The target is the bacterial ribosome-associated translation inhibitor RaiA: MDTNLEITFHNMTPLPDVESCIRERAEKLERLYDRMVGLRVAVESQHRQHRTGNLYDVHIEMRVPGDELVVSRPPHHARERHASPDALTSVRDAFEAAERRLKDYKERKR

The starting nanobody, numbered sequentially along its chain, is: DVQLQASGGGSVQAGGSLRLSCVASQNVSSFYFMGWYRQVPGSQRERVALIRGDKTEYAGSVEGRFTISRDNAKNSIYLQMNNLKPEDSAVYYCRAASLRDYWGQGTQVTVSS

A model of the two together, with the target as the first chain:
Amino acid sequence: MDTNLEITFHNMTPLPDVESCIRERAEKLERLYDRMVGLRVAVESQHRQHRTGNLYDVHIEMRVPGDELVVSRPPHHARERHASPDALTSVRDAFEAAERRLKDYKERKR
Amino acid sequence: DVQLQASGGGSVQAGGSLRLSCVASQNVSSFYFMGWYRQVPGSQRERVALIRGDKTEYAGSVEGRFTISRDNAKNSIYLQMNNLKPEDSAVYYCRAASLRDYWGQGTQVTVSS
């Protein structure tokens, strides 16, 4: 089953390296669960202001039969750690969470 | 940790209206994905309406009759249900998703013919 992949960038210019990473990780998700019917990935710059343009929200929606498995990355390490991860790091973290969510879903479906 | 409190269910005659409310313990503006689902005993929970960023999506069976909305000032999302039908009878659950998946406790909607 072909997964319909949709990648969007909001409040930022699309980044080719990030888009390539997303496509590679999406293929991994499809191999984990071949009944996934849709995948949306949105990468959003937190602010257009210069000082905050390095923070990224990443949203992943995996559409499976009868449900949506959603991961929305909060900035969980903003002020207490280094609060300027690049977009690649944010995407990788979101996909790791998405993989965990998909595996949990599969175990419940058996 | 986020808590969602659903309310507004009840009994209504076919053709009637109800408005469901879901109040969050945190700012609802921080959730990219929010929605309403419903479940009839013995069946899978089904999607009714959702907000994805600034976009809305509806199940075909409710489109044109139901409206989902968000009020950030009240930390709430709503489901306005018009022209209700007996097949709309179910427990309705609100949902908010981020790194974790949060569900309200449910509110019963019963539509009699």

All structures and effects on binding described here are computed predictions, not laboratory measurements.

The first variant makes the change R100E in the binder's CDR3, and predicted affinity is essentially unchanged. Both side chains only graze the target's R101, which may be why reversing the charge matters so little. The starting design remains the template, the best design so far and the basis for the next variant.

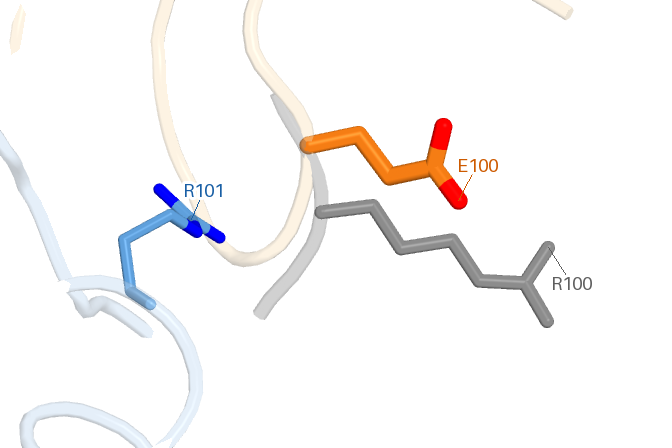
R100E beside target R101, with the old side chain gray, the new one orange and the target blue. Only one of the repeated predictions is pictured each time, with dashes for its possible hydrogen bonds; a bond that most other predictions lack is treated as absent in the text.

With F33E in CDR1, predicted affinity decreases sharply. The phenylalanine rests against the target's E61, E68 and V70, whereas the variant has no reliable pose. Glutamate probably fails by removing a broad packing surface and putting negative charge between two acidic residues. F33 stays.

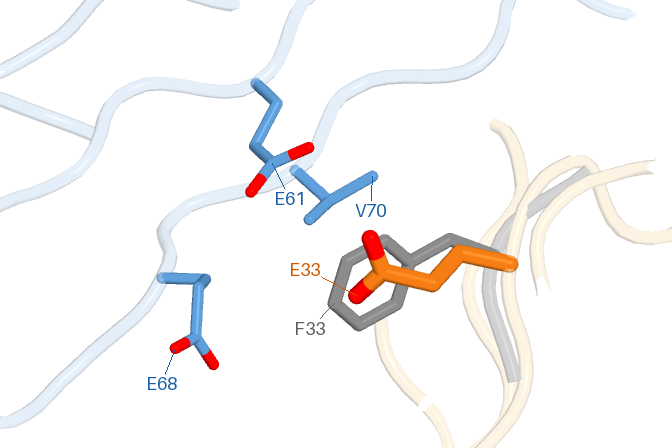
F33E, overlaid on the template's pose, with target E61, E68 and V70.

L50G in CDR2 brings a large decrease in predicted affinity. The leucine has no consistent contact with the target, so lost contacts do not explain why the model can no longer place the binder. L50 may support neighboring binder side chains in a way glycine cannot, and it is retained.

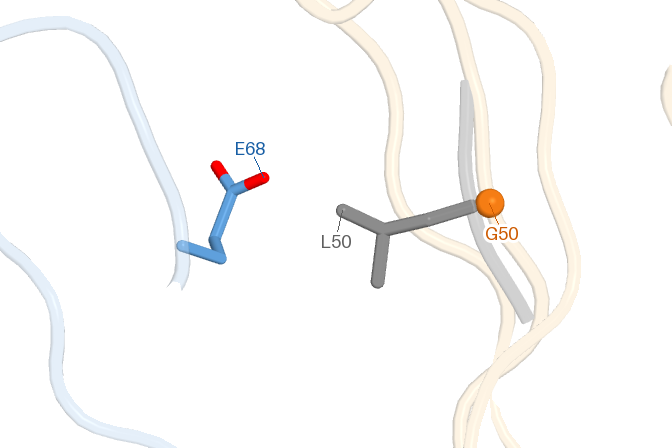
L50G, overlaid on the template's pose, near target E68.

Combining Y32F, R52K and R100Y, one change in each CDR, decreases predicted affinity greatly. In the template, Y32 lies against the target's H59, and R52 forms a salt bridge with its E61 despite the nearby positive charges of its R40 and R63. The variant has no dependable pose and is dropped, with no single change identifiable as the cause.

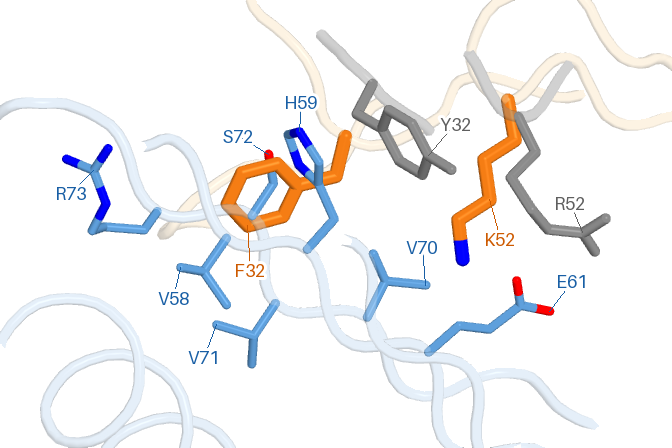
Y32F and R52K, overlaid on the template's pose, with target residues including H59 and E61.

Predicted affinity also decreases steeply when R52Q in CDR2 accompanies S98A and L99F in CDR3. Glutamine cannot keep the salt bridge to target E61. The binder's S98 and L99 pair with target S72 through backbone hydrogen bonds, which new side chains could disturb indirectly. No convincing pose emerges to distinguish these possibilities, and the template stands.

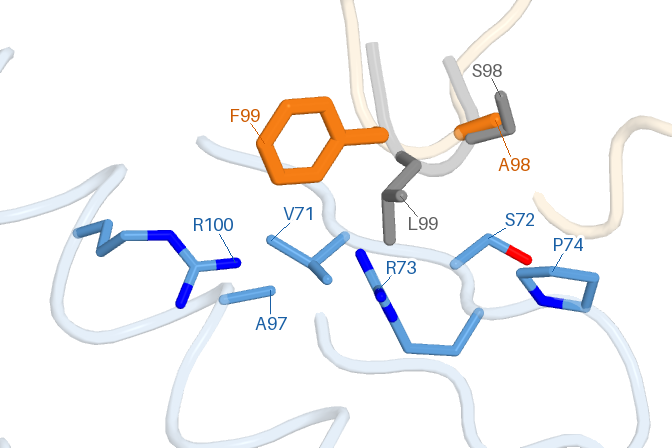
L99F and S98A near target V71, S72, R73 and P74.

The next variant joins E57N in CDR2 with R95S and D101E in CDR3, and its predicted affinity decreases markedly. Neutral side chains give up two salt bridges, from binder E57 to target R63 and from binder R95 to target E68. Either loss could contribute to the uncertain pose. None of the changes is kept.

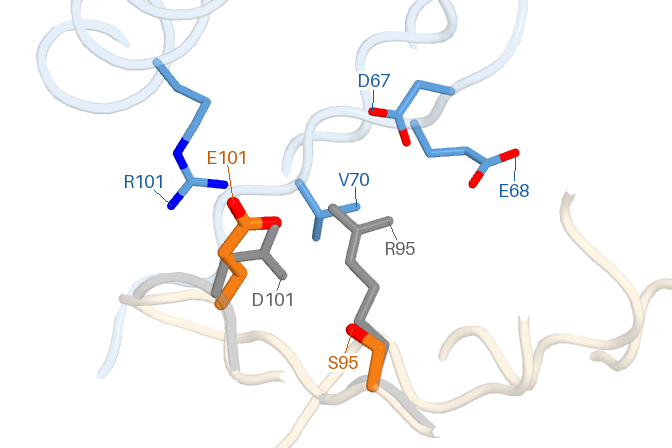
D101E and R95S, overlaid on the template's pose, with target D67, E68, V70 and R101.

Y32W in CDR1 increases predicted affinity. Where tyrosine touches the target's H59, tryptophan covers its R40, A42 and E61, suggesting that the larger ring suits this face of the sheet. The pose shifts too: binder L50 now meets target E68, and binder R47 moves clear of the like-charged target R63. This variant becomes the template.

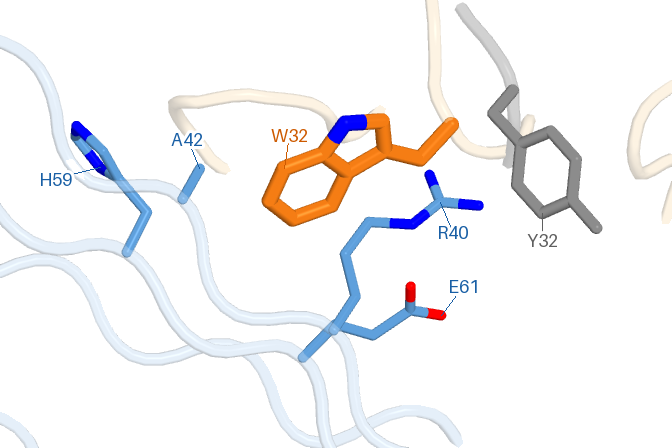
Y32W, with the old binder overlaid on the new pose, beside target R40, A42, H59 and E61.

For R95K in CDR3, the decrease in predicted affinity is large. Arginine makes a salt bridge to the target's E68 and a hydrogen bond to that residue's backbone, while lysine yields no trustworthy pose. Since the charge is conserved, arginine's reach and multiple hydrogen bond donors are probably what matter. R95 is retained.

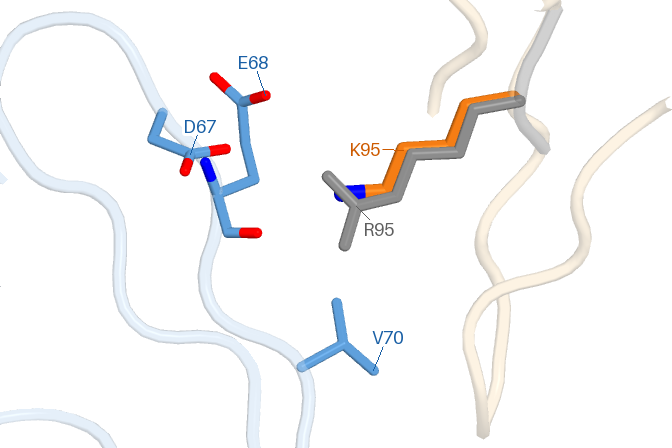
R95K, overlaid on the template's pose, with target D67, E68 and V70.

Together, R52W in CDR2 and S98G and L99E in CDR3 increase predicted affinity substantially. W52 gives up the salt bridge to target E61 but spreads over the target's R40, A42, H59, I60 and E61, plausibly replacing charge repulsion with packing. The pose shifts again, bringing binder W32 onto target H10 and E44. Binder L99 had lain against target H10 and H59, whereas E99 sits on target P74 and makes backbone hydrogen bonds with target S72 and R101. G98 makes only glancing contact. The three contributions cannot be separated, and all enter the template.

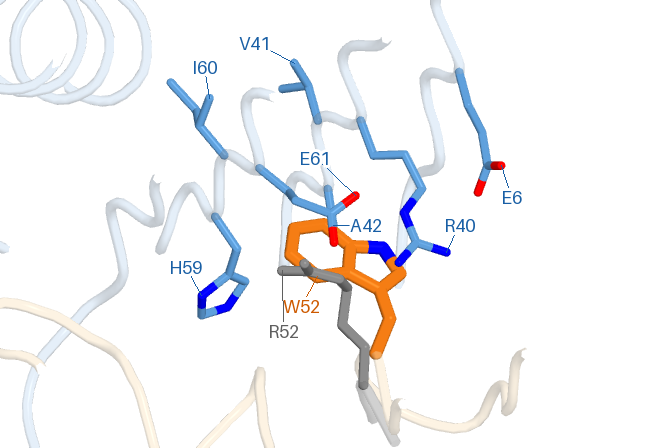
R52W, with the old binder overlaid on the new pose, among target R40, A42, H59, I60 and E61.

Changing CDR3 with R95F, A97Y and E99N causes predicted affinity to decrease sharply. Phenylalanine cannot replace the salt bridges that R95 now makes to target D67 and E68, and tyrosine may be too bulky where the binder's A97 meets target V70. Without a reliable pose these remain inferences, and the variant is set aside.

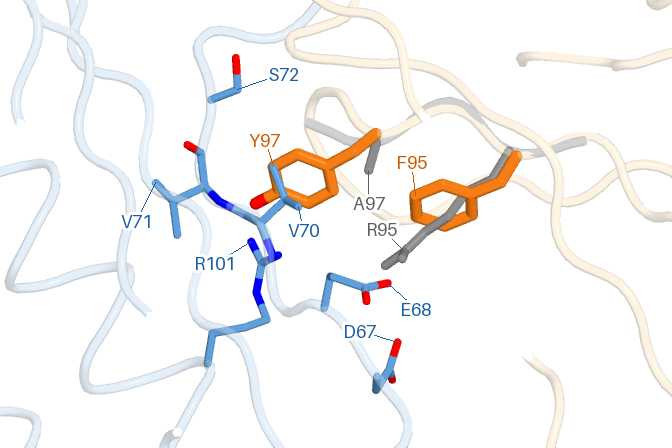
A97Y and R95F, overlaid on the template's pose, with target residues including D67, E68 and V70.

A variant carrying W32Y, L50F and R95K, one in each CDR, shows a large decrease in predicted affinity. Y32 keeps contact with target A42 and H59 but loses H10 and E44. K95 keeps the hydrogen bond to the backbone of target E68 but loses both salt bridges, consistent with lysine's earlier result. New packing of F50 on target E61 evidently does not compensate, so the template is unchanged.

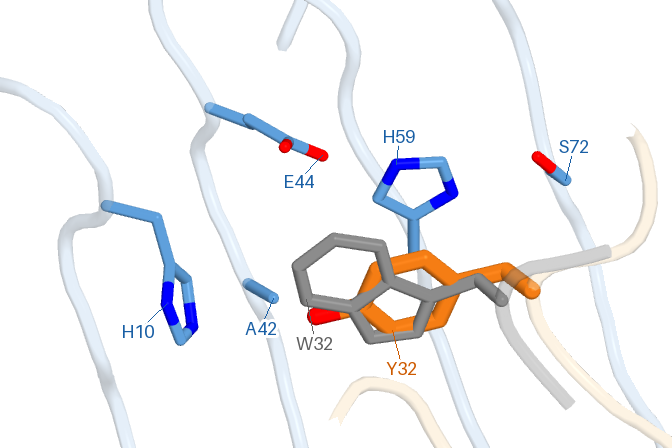
W32Y with target H10, A42, E44 and H59.

Predicted affinity increases with F33Y and M34V in CDR1 plus G98S in CDR3. Y33 keeps the packing on target E61 and V70, though not E68, and V34, like the methionine, has no steady target contact. S98 settles against target S72 and makes a backbone hydrogen bond to target R101. The binder's framework residue R47 also switches its salt bridge from target E68 to E61. Firmer CDR3 contact may help, although no change is isolated. All three are carried forward.

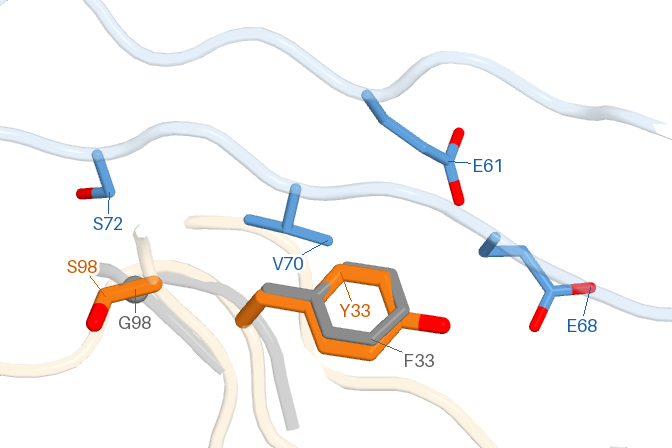
F33Y and G98S with target E61, E68, V70 and S72.

The CDR3 changes S98Q, R100V and D101K decrease predicted affinity considerably. Q98 loses serine's contacts with target S72 and the hydrogen bond to R101, and V100 makes no steady contact. K101 removes the salt bridge that the binder's D101 makes in this template with the target's R101. The pose shifts, and binder Y37 loses its hydrogen bond to target E68, so the damage appears to spread beyond the loop. The variant is discarded.

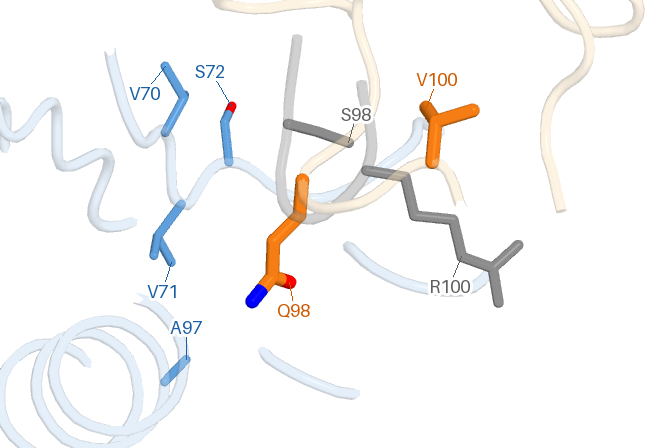
S98Q and R100V near target V70, V71, S72 and A97.

Y33W in CDR1 leaves predicted affinity about level. Tryptophan keeps tyrosine's contacts and adds a hydrogen bond to target E61 and packing on E68, without a clear benefit. The site seems to accept several aromatic rings, and the template keeps Y33.

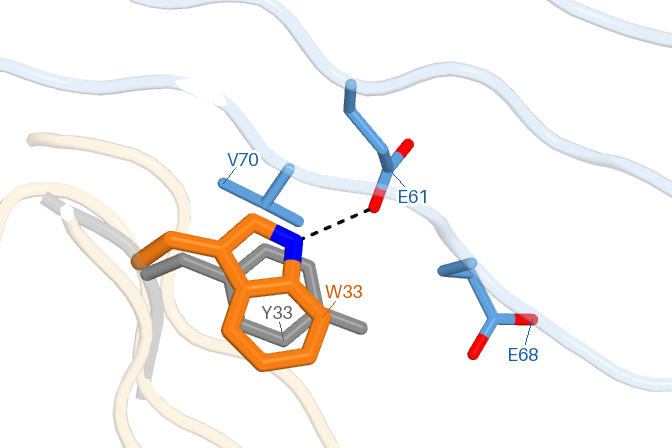
Y33W with target E61, E68 and V70.

When W32L and Y33F in CDR1 are paired with W52E in CDR2, predicted affinity decreases steeply. Both tryptophans lose their broad coverage of the target's sheet, and E52 would bring negative charge near target E61. These are likelier causes of the unresolved pose than F33, which earlier templates tolerate. The changes are not adopted.

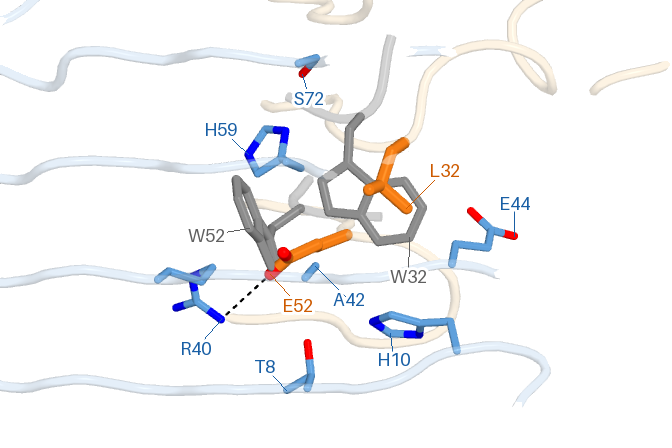
W52E and W32L with target H10, R40, A42, E44 and H59.

With W52Y and D54H in CDR2 and S98Y in CDR3, predicted affinity decreases. Y52 keeps only target R40 from tryptophan's wide footprint, and position 54 merely brushes target H10 before and after. Y98 reaches target P74 but gives up serine's contacts with S72 and R101. Reduced packing is a plausible cause, though not an isolated one, and the template holds.

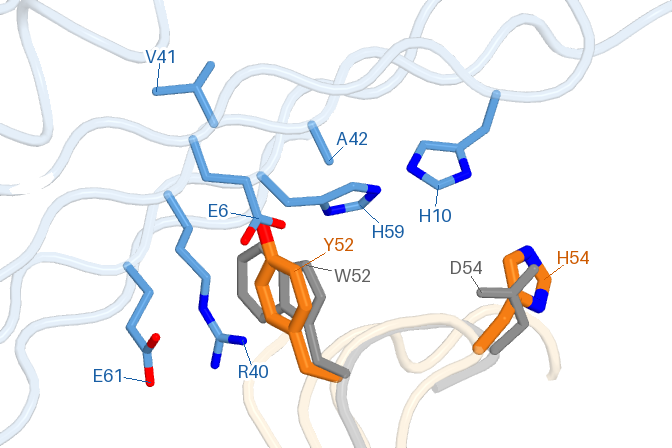
W52Y and D54H with target residues including H10, R40, A42 and H59.

The best design carries Y32W, F33Y, M34V, R52W and L99E, with serine restored at position 98. Its modelled interface is confident and its predicted affinity is far above that of the start: DVQLQASGGGSVQAGGSLRLSCVASQNVSSFWYVGWYRQVPGSQRERVALIWGDKTEYAGSVEGRFTISRDNAKNSIYLQMNNLKPEDSAVYYCRAASERDYWGQGTQVTVSS

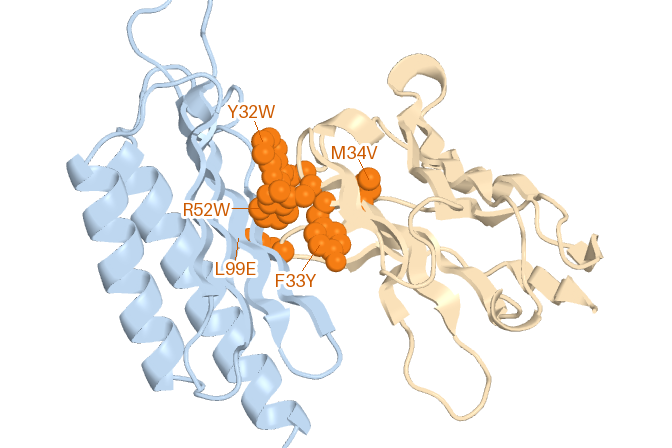
The final complex, with the target pale blue, the binder pale orange and side chains that differ from the start as orange spheres.

Against RaiA, the predictions favor broad aromatic packing bordered by specific charge pairs. Tryptophans at binder positions 32 and 52 cover the target's sheet around H10, R40, A42, E44, H59 and E61, while an aromatic ring at 33 lies on target E61 and V70. Binder position 95 calls for arginine, facing target D67 and E68. Binder Y37 adds a hydrogen bond to target E68, and binder R47, E57 and D101 pair with target E61, R40 and R101, respectively. In CDR3, small residues at 97 and 98, followed by E99, fit along target V70 to R73, although the evidence comes from combined changes.

The predictions argue against glutamate at binder position 33, glycine at 50 and even lysine at 95. Less directly, they disfavor smaller rings at 32 and 52, bulky side chains at 97 and 98, and positive charge at 101.